# Side-chain replacements in a minibinder against DNA polymerase III subunit chi

## The starting interface

The target was DNA polymerase III subunit chi from Comamonadaceae, or possibly one domain of it.

Target sequence: MSQALALPTEVAFHFNAADKLQYAVRLLRKAYAKGARLHVLADAGLSGHLDAELWQSIPGDFVPHCLDMAAPSMLAQSPIVIGPSVLDVDPAVPILVNLDGQLPDPGRIGRYQRVIEVVSTGIQDRELARSRWRWYQSSGIVPVRHDVAAALSSGRRG

Starting binder: MTEEEREEIERVLKRVFKVGREAAKVAEAMGPDATEEDKRRLRELKSLYKSLQKKLARLEAKQ

The two are predicted to dock like this:
Amino acid sequence: MSQALALPTEVAFHFNAADKLQYAVRLLRKAYAKGARLHVLADAGLSGHLDAELWQSIPGDFVPHCLDMAAPSMLAQSPIVIGPSVLDVDPAVPILVNLDGQLPDPGRIGRYQRVIEVVSTGIQDRELARSRWRWYQSSGIVPVRHDVAAALSSGRRG
Amino acid sequence: MTEEEREEIERVLKRVFKVGREAAKVAEAMGPDATEEDKRRLRELKSLYKSLQKKLARLEAKQ
Repeated sequence: MSQALALPTEVAFHFNAADKLQYAVRLLRKAYAKGARLHVLADAGLSGHLDAELWQSIPGDFVPHCLDMAAPSMLAQSPIVIGPSVLDVDPAVPILVNLDGQLPDPGRIGRYQRVIEVVSTGIQDRELARSRWRWYQSSGIVPVRHDVAAALSSGRRG
Repeated sequence: MTEEEREEIERVLKRVFKVGREAAKVAEAMGPDATEEDKRRLRELKSLYKSLQKKLARLEAKQ
């Protein structure tokens, strides 16, 4: 018997991100400004770099956040939680941003209403993304494409 | 965990998020012509935010 997995309502692939980290910072700032709560799935290295960027870069890039090993009360209430284990963090939040090449755990991805898959310009990253795209499609979701480079050239500054 | 410990964690947590929101507000308002006063204010808020997070971690580690 095939049982329908709990799935996100919307999946969008943000592709052609030449600088994945810089794009993630801008995405997080925009989401925070809108009052969103979200998790960022990223391996330990990228999580550390994103954390450092939010703390140490130009003053305008700061947003409140914590890493997924933070104190339980921070994990529960932080607007943004970043790390390799965010899918295990409770309570659930509406939005997942995936910076990894691997498919988020299929058994837990349904906790999120919206998933944003970020894809760099790297060949391997794009190949992994095509694999994730096919999985969503086979599961009954038609992902939406968002070309980061095209959006940037259409009037986005910076 | 005692009621007093829970209340202290809650107080620190509320302060963490209040300081974080203020830091974000200051950061968002800053442009390339930000004054030294603006930059100092943001540094102070970020430092306090980090300090309060560390305090929260210590309080919860004792549980």

The 63-residue binder laid two helices across a largely nonpolar surface. On helix 1, L13, V16 and F17 gathered around the target's M74, while A23, A24 and A27 faced the target's F62, Y32, P64 and G60. On helix 2, K46, Y49 and K50 rested against the target's W55, and E60 reached the target's A71, P72 and S73.

All structures and binding outcomes here were computed, and none was checked by experiment. Each trial was built on the running best and compared with it.

## Around the target's W55 and M74

Trial 1, K46Y, weakened predicted binding. The tyrosine still lay against the target's W55 and F62 but lacked the lysine's hydrogen bond to the W55 backbone. The binder's L42 also left the target's P59. An aromatic ring apparently could not replace a flexible chain that offered both nonpolar contact and a well-placed donor.

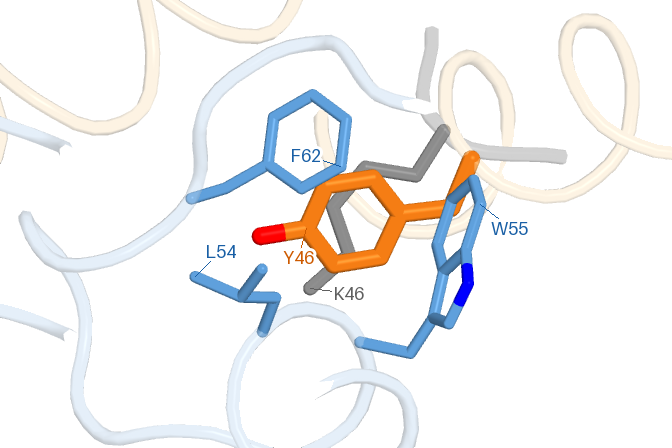
K46Y beside the target's L54, W55 and F62, with the old side chain gray, the new one orange and target residues blue. Each close-up shows one of several predicted models, with close polar atoms joined by dashes; the discussion ignores those that don't recur across predictions.

In trial 2, K46L+Q53H, predicted affinity fell sharply, and the binder could not be placed reliably. Leucine had no donor for the target's W55 backbone, and histidine altered a contact with the target's M74. Either replacement could have been responsible.

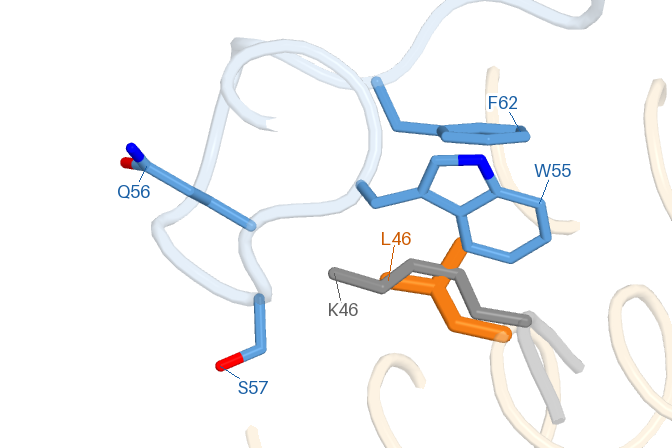
K46L with the target's W55, Q56, S57 and F62.

Trial 3, V16A+A57V, was predicted to boost binding and became the running best. Position 16 gave up its contact with the target's M74, while V57 settled against the target's A71, which alanine had only grazed. The binder's E60 added contact with the target's S73, and A27 left the target's G60. The larger nonpolar group at 57 plausibly helped, although neither replacement was tested alone.

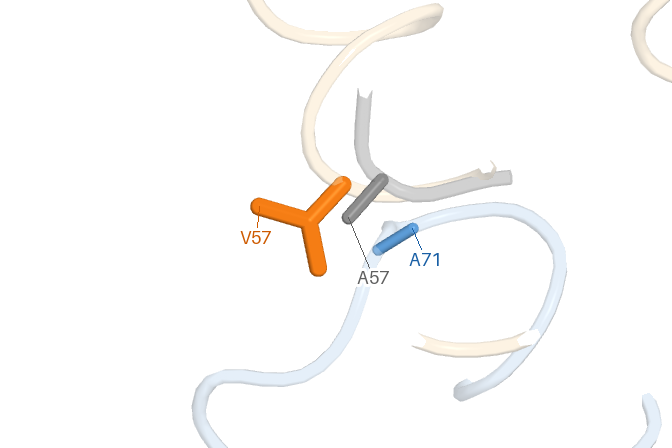
A57V next to the target's A71.

With F17W+Y49V in trial 4, predicted binding was much weaker, and the binder shifted its pose. V49 kept only the target's W55, losing the tyrosine's contacts with F62, P64 and M74 and its hydrogen bond to the H65 backbone. W17 took up those same target contacts. Supplying them from the other helix did not appear to preserve the original fit.

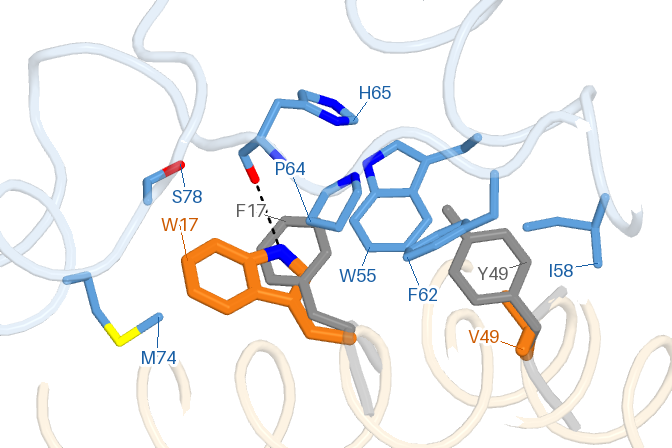
F17W+Y49V near the target's W55, F62, P64, H65 and M74, with the old binder laid onto the new pose.

## The end of helix 1 and the following loop

Predicted affinity rose with E28A+P32D in trial 5, and both replacements were carried forward. Neither position touched the target consistently before or after, although the binder's A27 regained the target's G60. The contacts did not clearly explain the gain. Alanine favors helices and aspartate suits many turns, so an effect on the binder's own shape was possible.

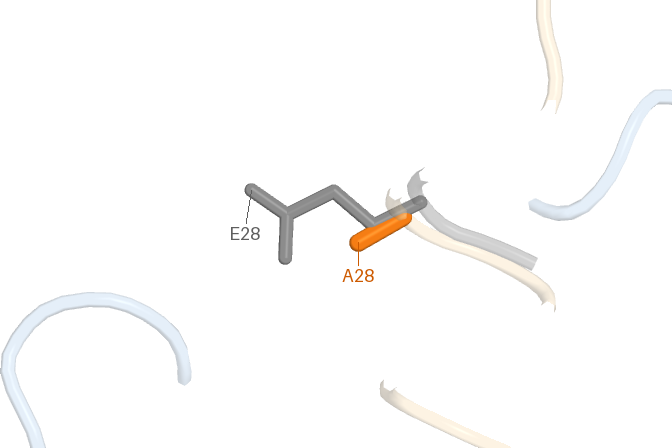
E28A, with no target residue close enough to be drawn.

## Along the target's W55 to S78 stretch

Trial 6, K46R+E60L, was predicted to diminish binding greatly and yielded no dependable pose. Arginine kept the positive charge at 46, but with a bulkier, flat tip. Leucine could not reproduce the hydrogen bonds from E60 to the side chain and backbone of the target's S73. Both polar attachments may have been disturbed.

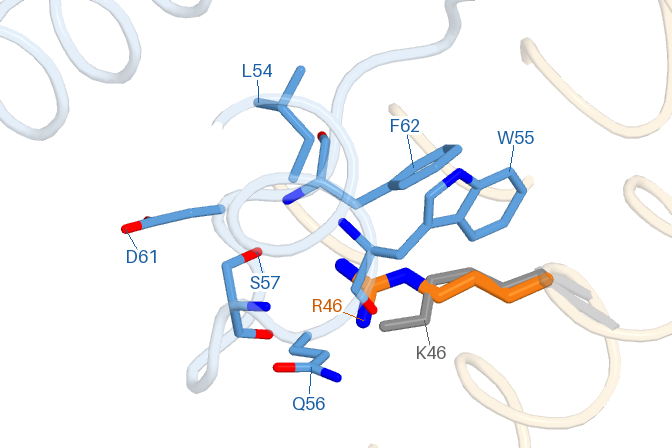
K46R near the target's W55, D61 and F62, with the variant laid onto the earlier design's pose.

A23S+K46R, in trial 7, also made predicted binding far weaker and left the placement uncertain. Serine put a hydroxyl where the binder's A23 had met the ring of the target's F62. The recurrence of K46R suggested that charge alone might not suffice at 46, but arginine was never tested by itself.

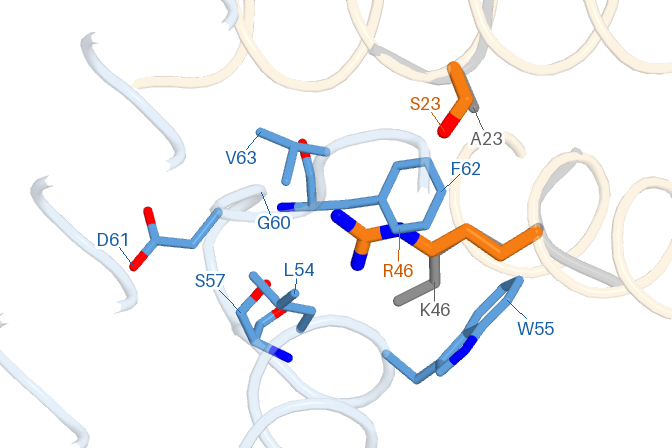
A23S+K46R near the target's W55, G60 and F62, with the variant laid onto the earlier design's pose.

In trial 8, L42M lowered predicted affinity. L42 had no persistent target contact in the running best, whereas methionine reached the target's W55 and F62. The added contacts did not account for the decline, though methionine may have intruded on a patch already occupied by the binder's K46 and Y49.

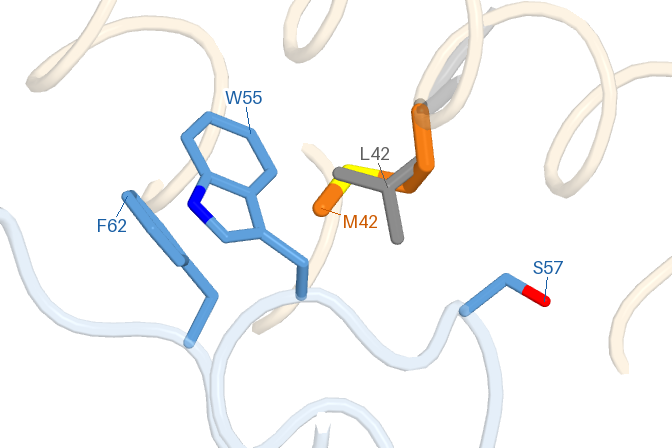
L42M beside the target's W55, S57 and F62, with the old binder laid onto the new pose.

Trial 9, F17Y+A24E, produced a large fall in predicted affinity. Y17 retained the target's Q77 but lost M74 and S78. E24 formed a hydrogen bond to the target's Y32 in place of alanine's close fit against Y32 and P64. The binder's K46 and Y49 both lost their hydrogen bonds to the target backbone, suggesting that the larger, more polar groups had unseated the interface.

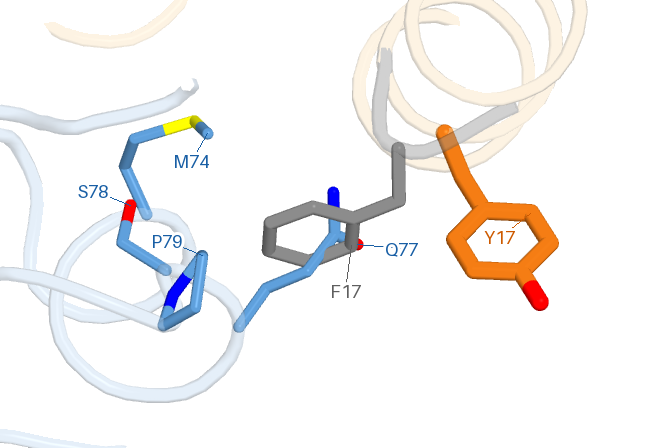
F17Y with the target's M74, Q77, S78 and P79.

Predicted binding was far weaker for A27E+L56V in trial 10, which had no well-defined pose. The binder's A27 had sat against the target's G60, where a long, charged side chain might not fit. L56 had only brushed the target's A71, S73 and M74, but valine is shorter and less suited to a helix. The two effects could not be separated.

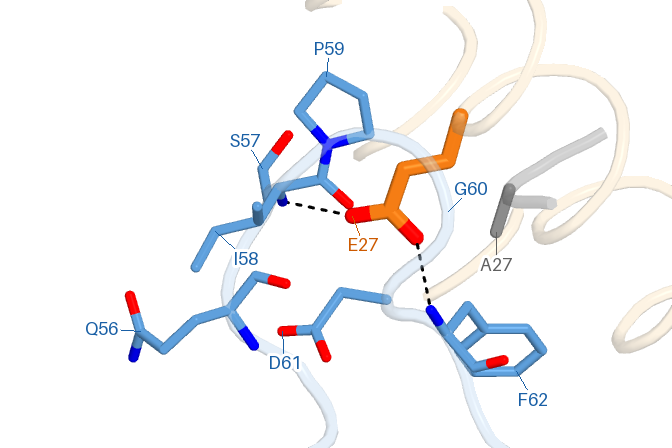
A27E beside the target's P59, G60, D61 and F62.

Trial 11, L42H+K50L, was predicted to diminish binding substantially. H42 made only glancing contact with the target's F62, and L50 lay against the target's W55 as lysine had. The binder's L13 gained the target's Q77. These small differences left the size of the loss unexplained.

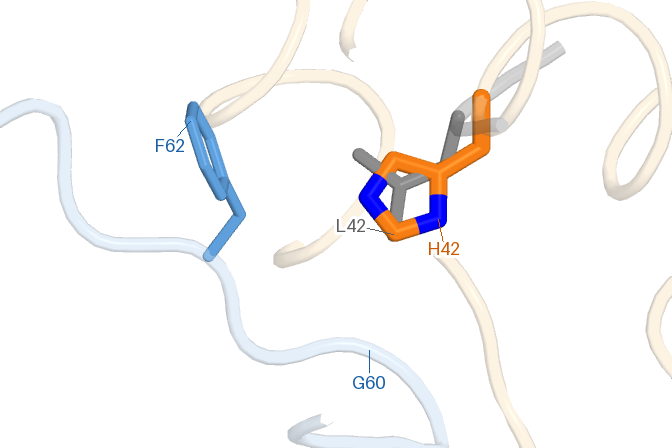
L42H near the target's G60 and F62.

With A23L+A28L in trial 12, predicted affinity dropped steeply, and no trustworthy pose emerged. The binder's A23 already touched the target's F62, so leucine may have been too large for that space. Position 28 had made no regular target contact, making it the less obvious cause, though it could not be excluded.

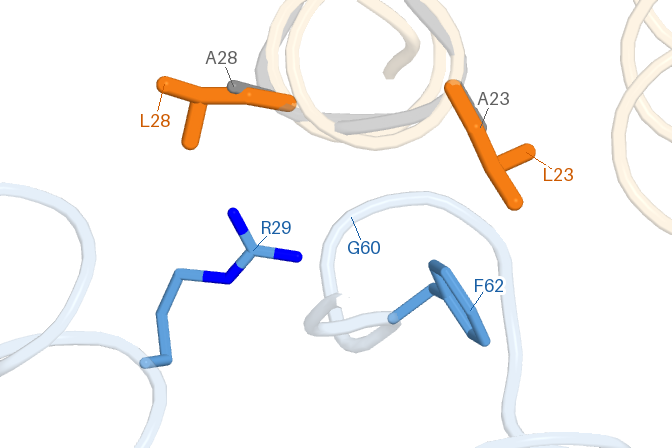
A23L+A28L with the target's R29, G60 and F62.

## The target's A71 to S78 segment

In trial 13, L13N+E60D made predicted binding much weaker. N13 stayed against the target's S73, but traded contact with M74 for a hydrogen bond to Q77. D60 still touched the target's A71 and P72 but lost the hydrogen bonds to S73, probably because aspartate is shorter than glutamate. The binder's F17 and Y49 also lost the target's M74, and a new backbone hydrogen bond between the binder's A27 and the target's G60 did not compensate.

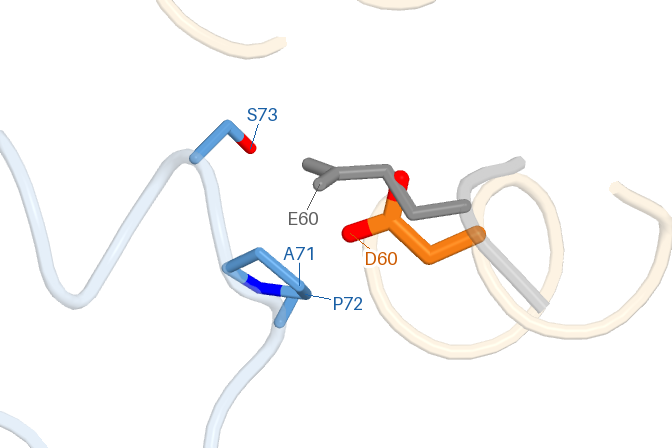
E60D beside the target's A71, P72 and S73.

Trial 14, L56K+E60A, sharply reduced predicted affinity and left the binding position unresolved. Alanine removed the carboxylate that had engaged the target's S73, while lysine brought a charge close to the target's nonpolar A71 and M74. Either could have loosened this end of helix 2.

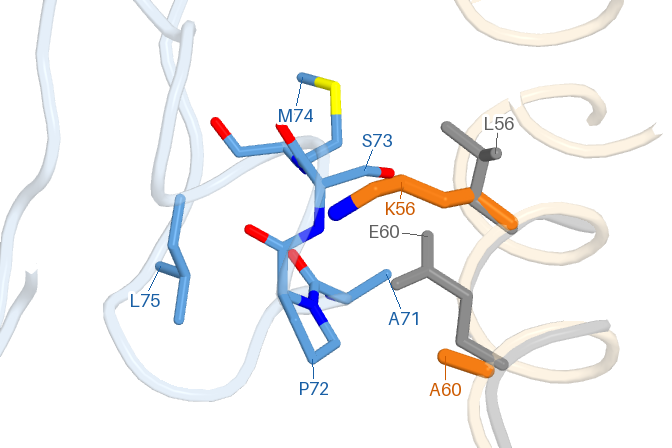
L56K+E60A near the target's A71, P72, S73 and M74, with the variant laid onto the earlier design's pose.

R21A+E60R, in trial 15, was likewise predicted to diminish binding greatly, with no reliable pose. The binder's R21 had only skimmed the target's Y32 and P64. The likelier cause was at 60, where arginine, a hydrogen-bond donor, replaced an acceptor facing the target's S73.

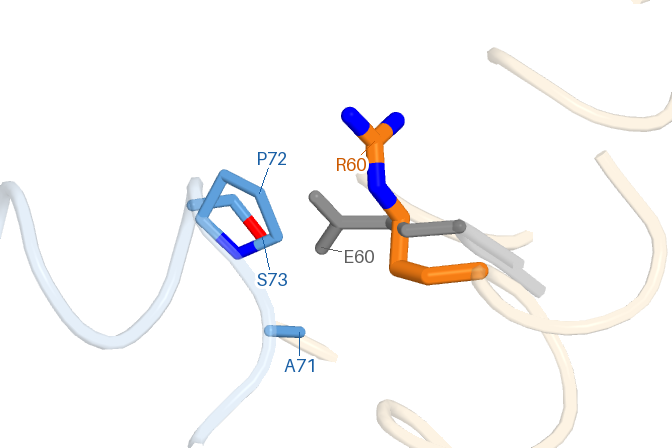
E60R with the target's A71, P72 and S73.

In trial 16, F17L strengthened predicted binding and joined the running best. Leucine kept the target's M74 and Q77 while giving up S78. Because it was the only replacement, the gain could be assigned to it. A smaller nonpolar side chain seemed to fit this spot better, consistent with the losses in the paired trials that placed tryptophan or tyrosine here.

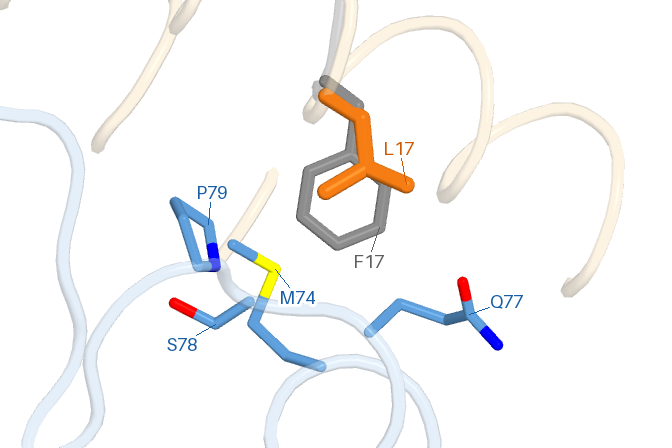
F17L beside the target's M74, Q77, S78 and P79.

## Around the target's P64 and H65

Trial 17, A24L, caused a steep fall in predicted affinity. Leucine kept the target's Y32 and P64 and added F62, and the binder's K46 gained a hydrogen bond to the target's D61 backbone. However, the binder's L17 and Y49 lost the target's M74, and Y49 lost its hydrogen bond to the target's H65 backbone. As with glutamate at 24, extra bulk probably pushed the binder out of its close fit.

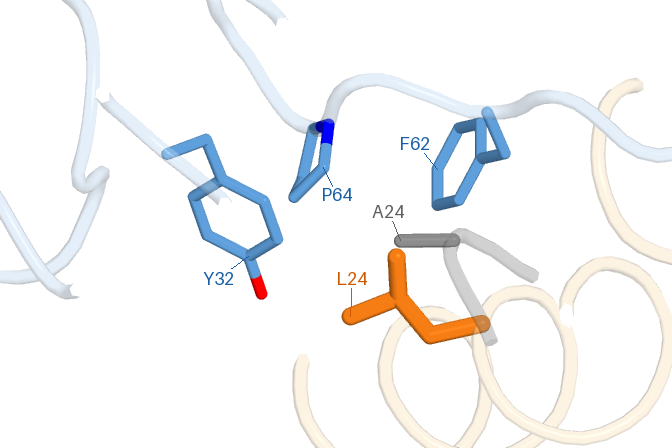
A24L among the target's Y32, F62 and P64.

Predicted binding was far weaker with Q53K+E60K in trial 18, and the pose was indeterminate. In the running best, Q53 touched the target's M74 and hydrogen-bonded to the H65 backbone, while E60 held the target's S73. Lysine lacks the side-chain acceptor that both original residues carry, so either attachment may have been lost.

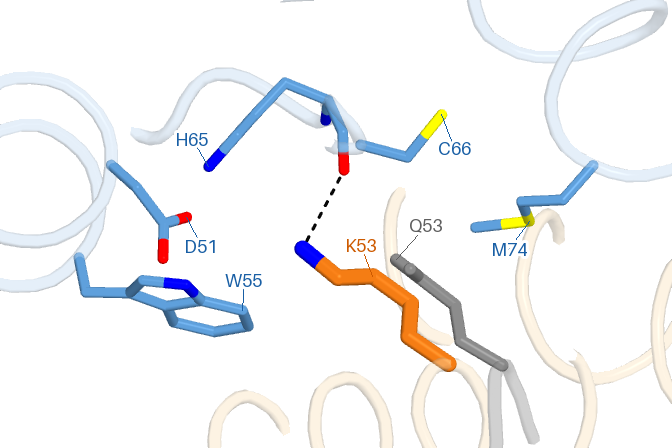
Q53K near the target's W55, H65, C66 and M74.

## What the target favors

The overall best design came from trial 16 and carried V16A+F17L+E28A+P32D+A57V. Its predicted binding was much stronger than that of the starting design, and its interface was modelled with confidence.

Final binder: MTEEEREEIERVLKRALKVGREAAKVAAAMGDDATEEDKRRLRELKSLYKSLQKKLVRLEAKQ

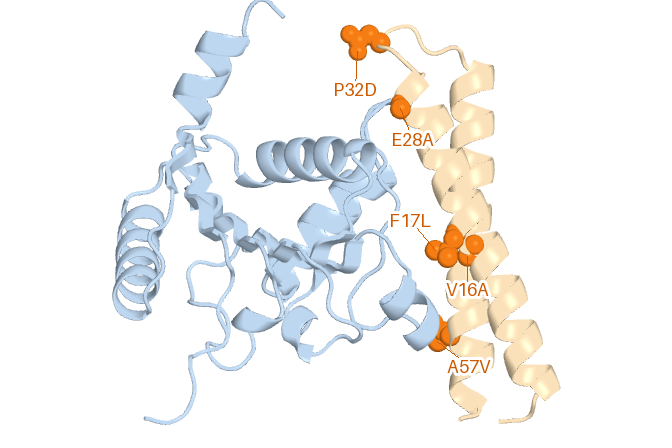
The final complex, with the target pale blue, the binder pale orange and the side chains that differ from the start as orange spheres.

The predictions favored a nonpolar center held in place by hydrogen bonds from helix 2. The binder's K46 bonded to the target's W55 backbone, Y49 and Q53 to the H65 backbone, and E60 to S73. Y49 also spanned the target's W55, F62, P64 and M74. Every variant that altered one of these binder positions had weaker predicted binding, although only K46Y was tested alone.

Around the target's M74 and A71, the predictions favored medium-sized aliphatic side chains: leucine at binder position 17 and, less certainly, leucine at 13 and 56 and valine at 57. Facing the target's Y32, G60, F62 and P64, they favored alanine at binder positions 23, 24 and 27, with the clearest evidence at 24. They argued against adding bulk or polarity at those alanines, enlarging position 17, and shortening, neutralizing or reversing the charge of E60. Extra contacts were not enough in themselves, since both L42M and A24L touched more of the target yet lowered predicted affinity.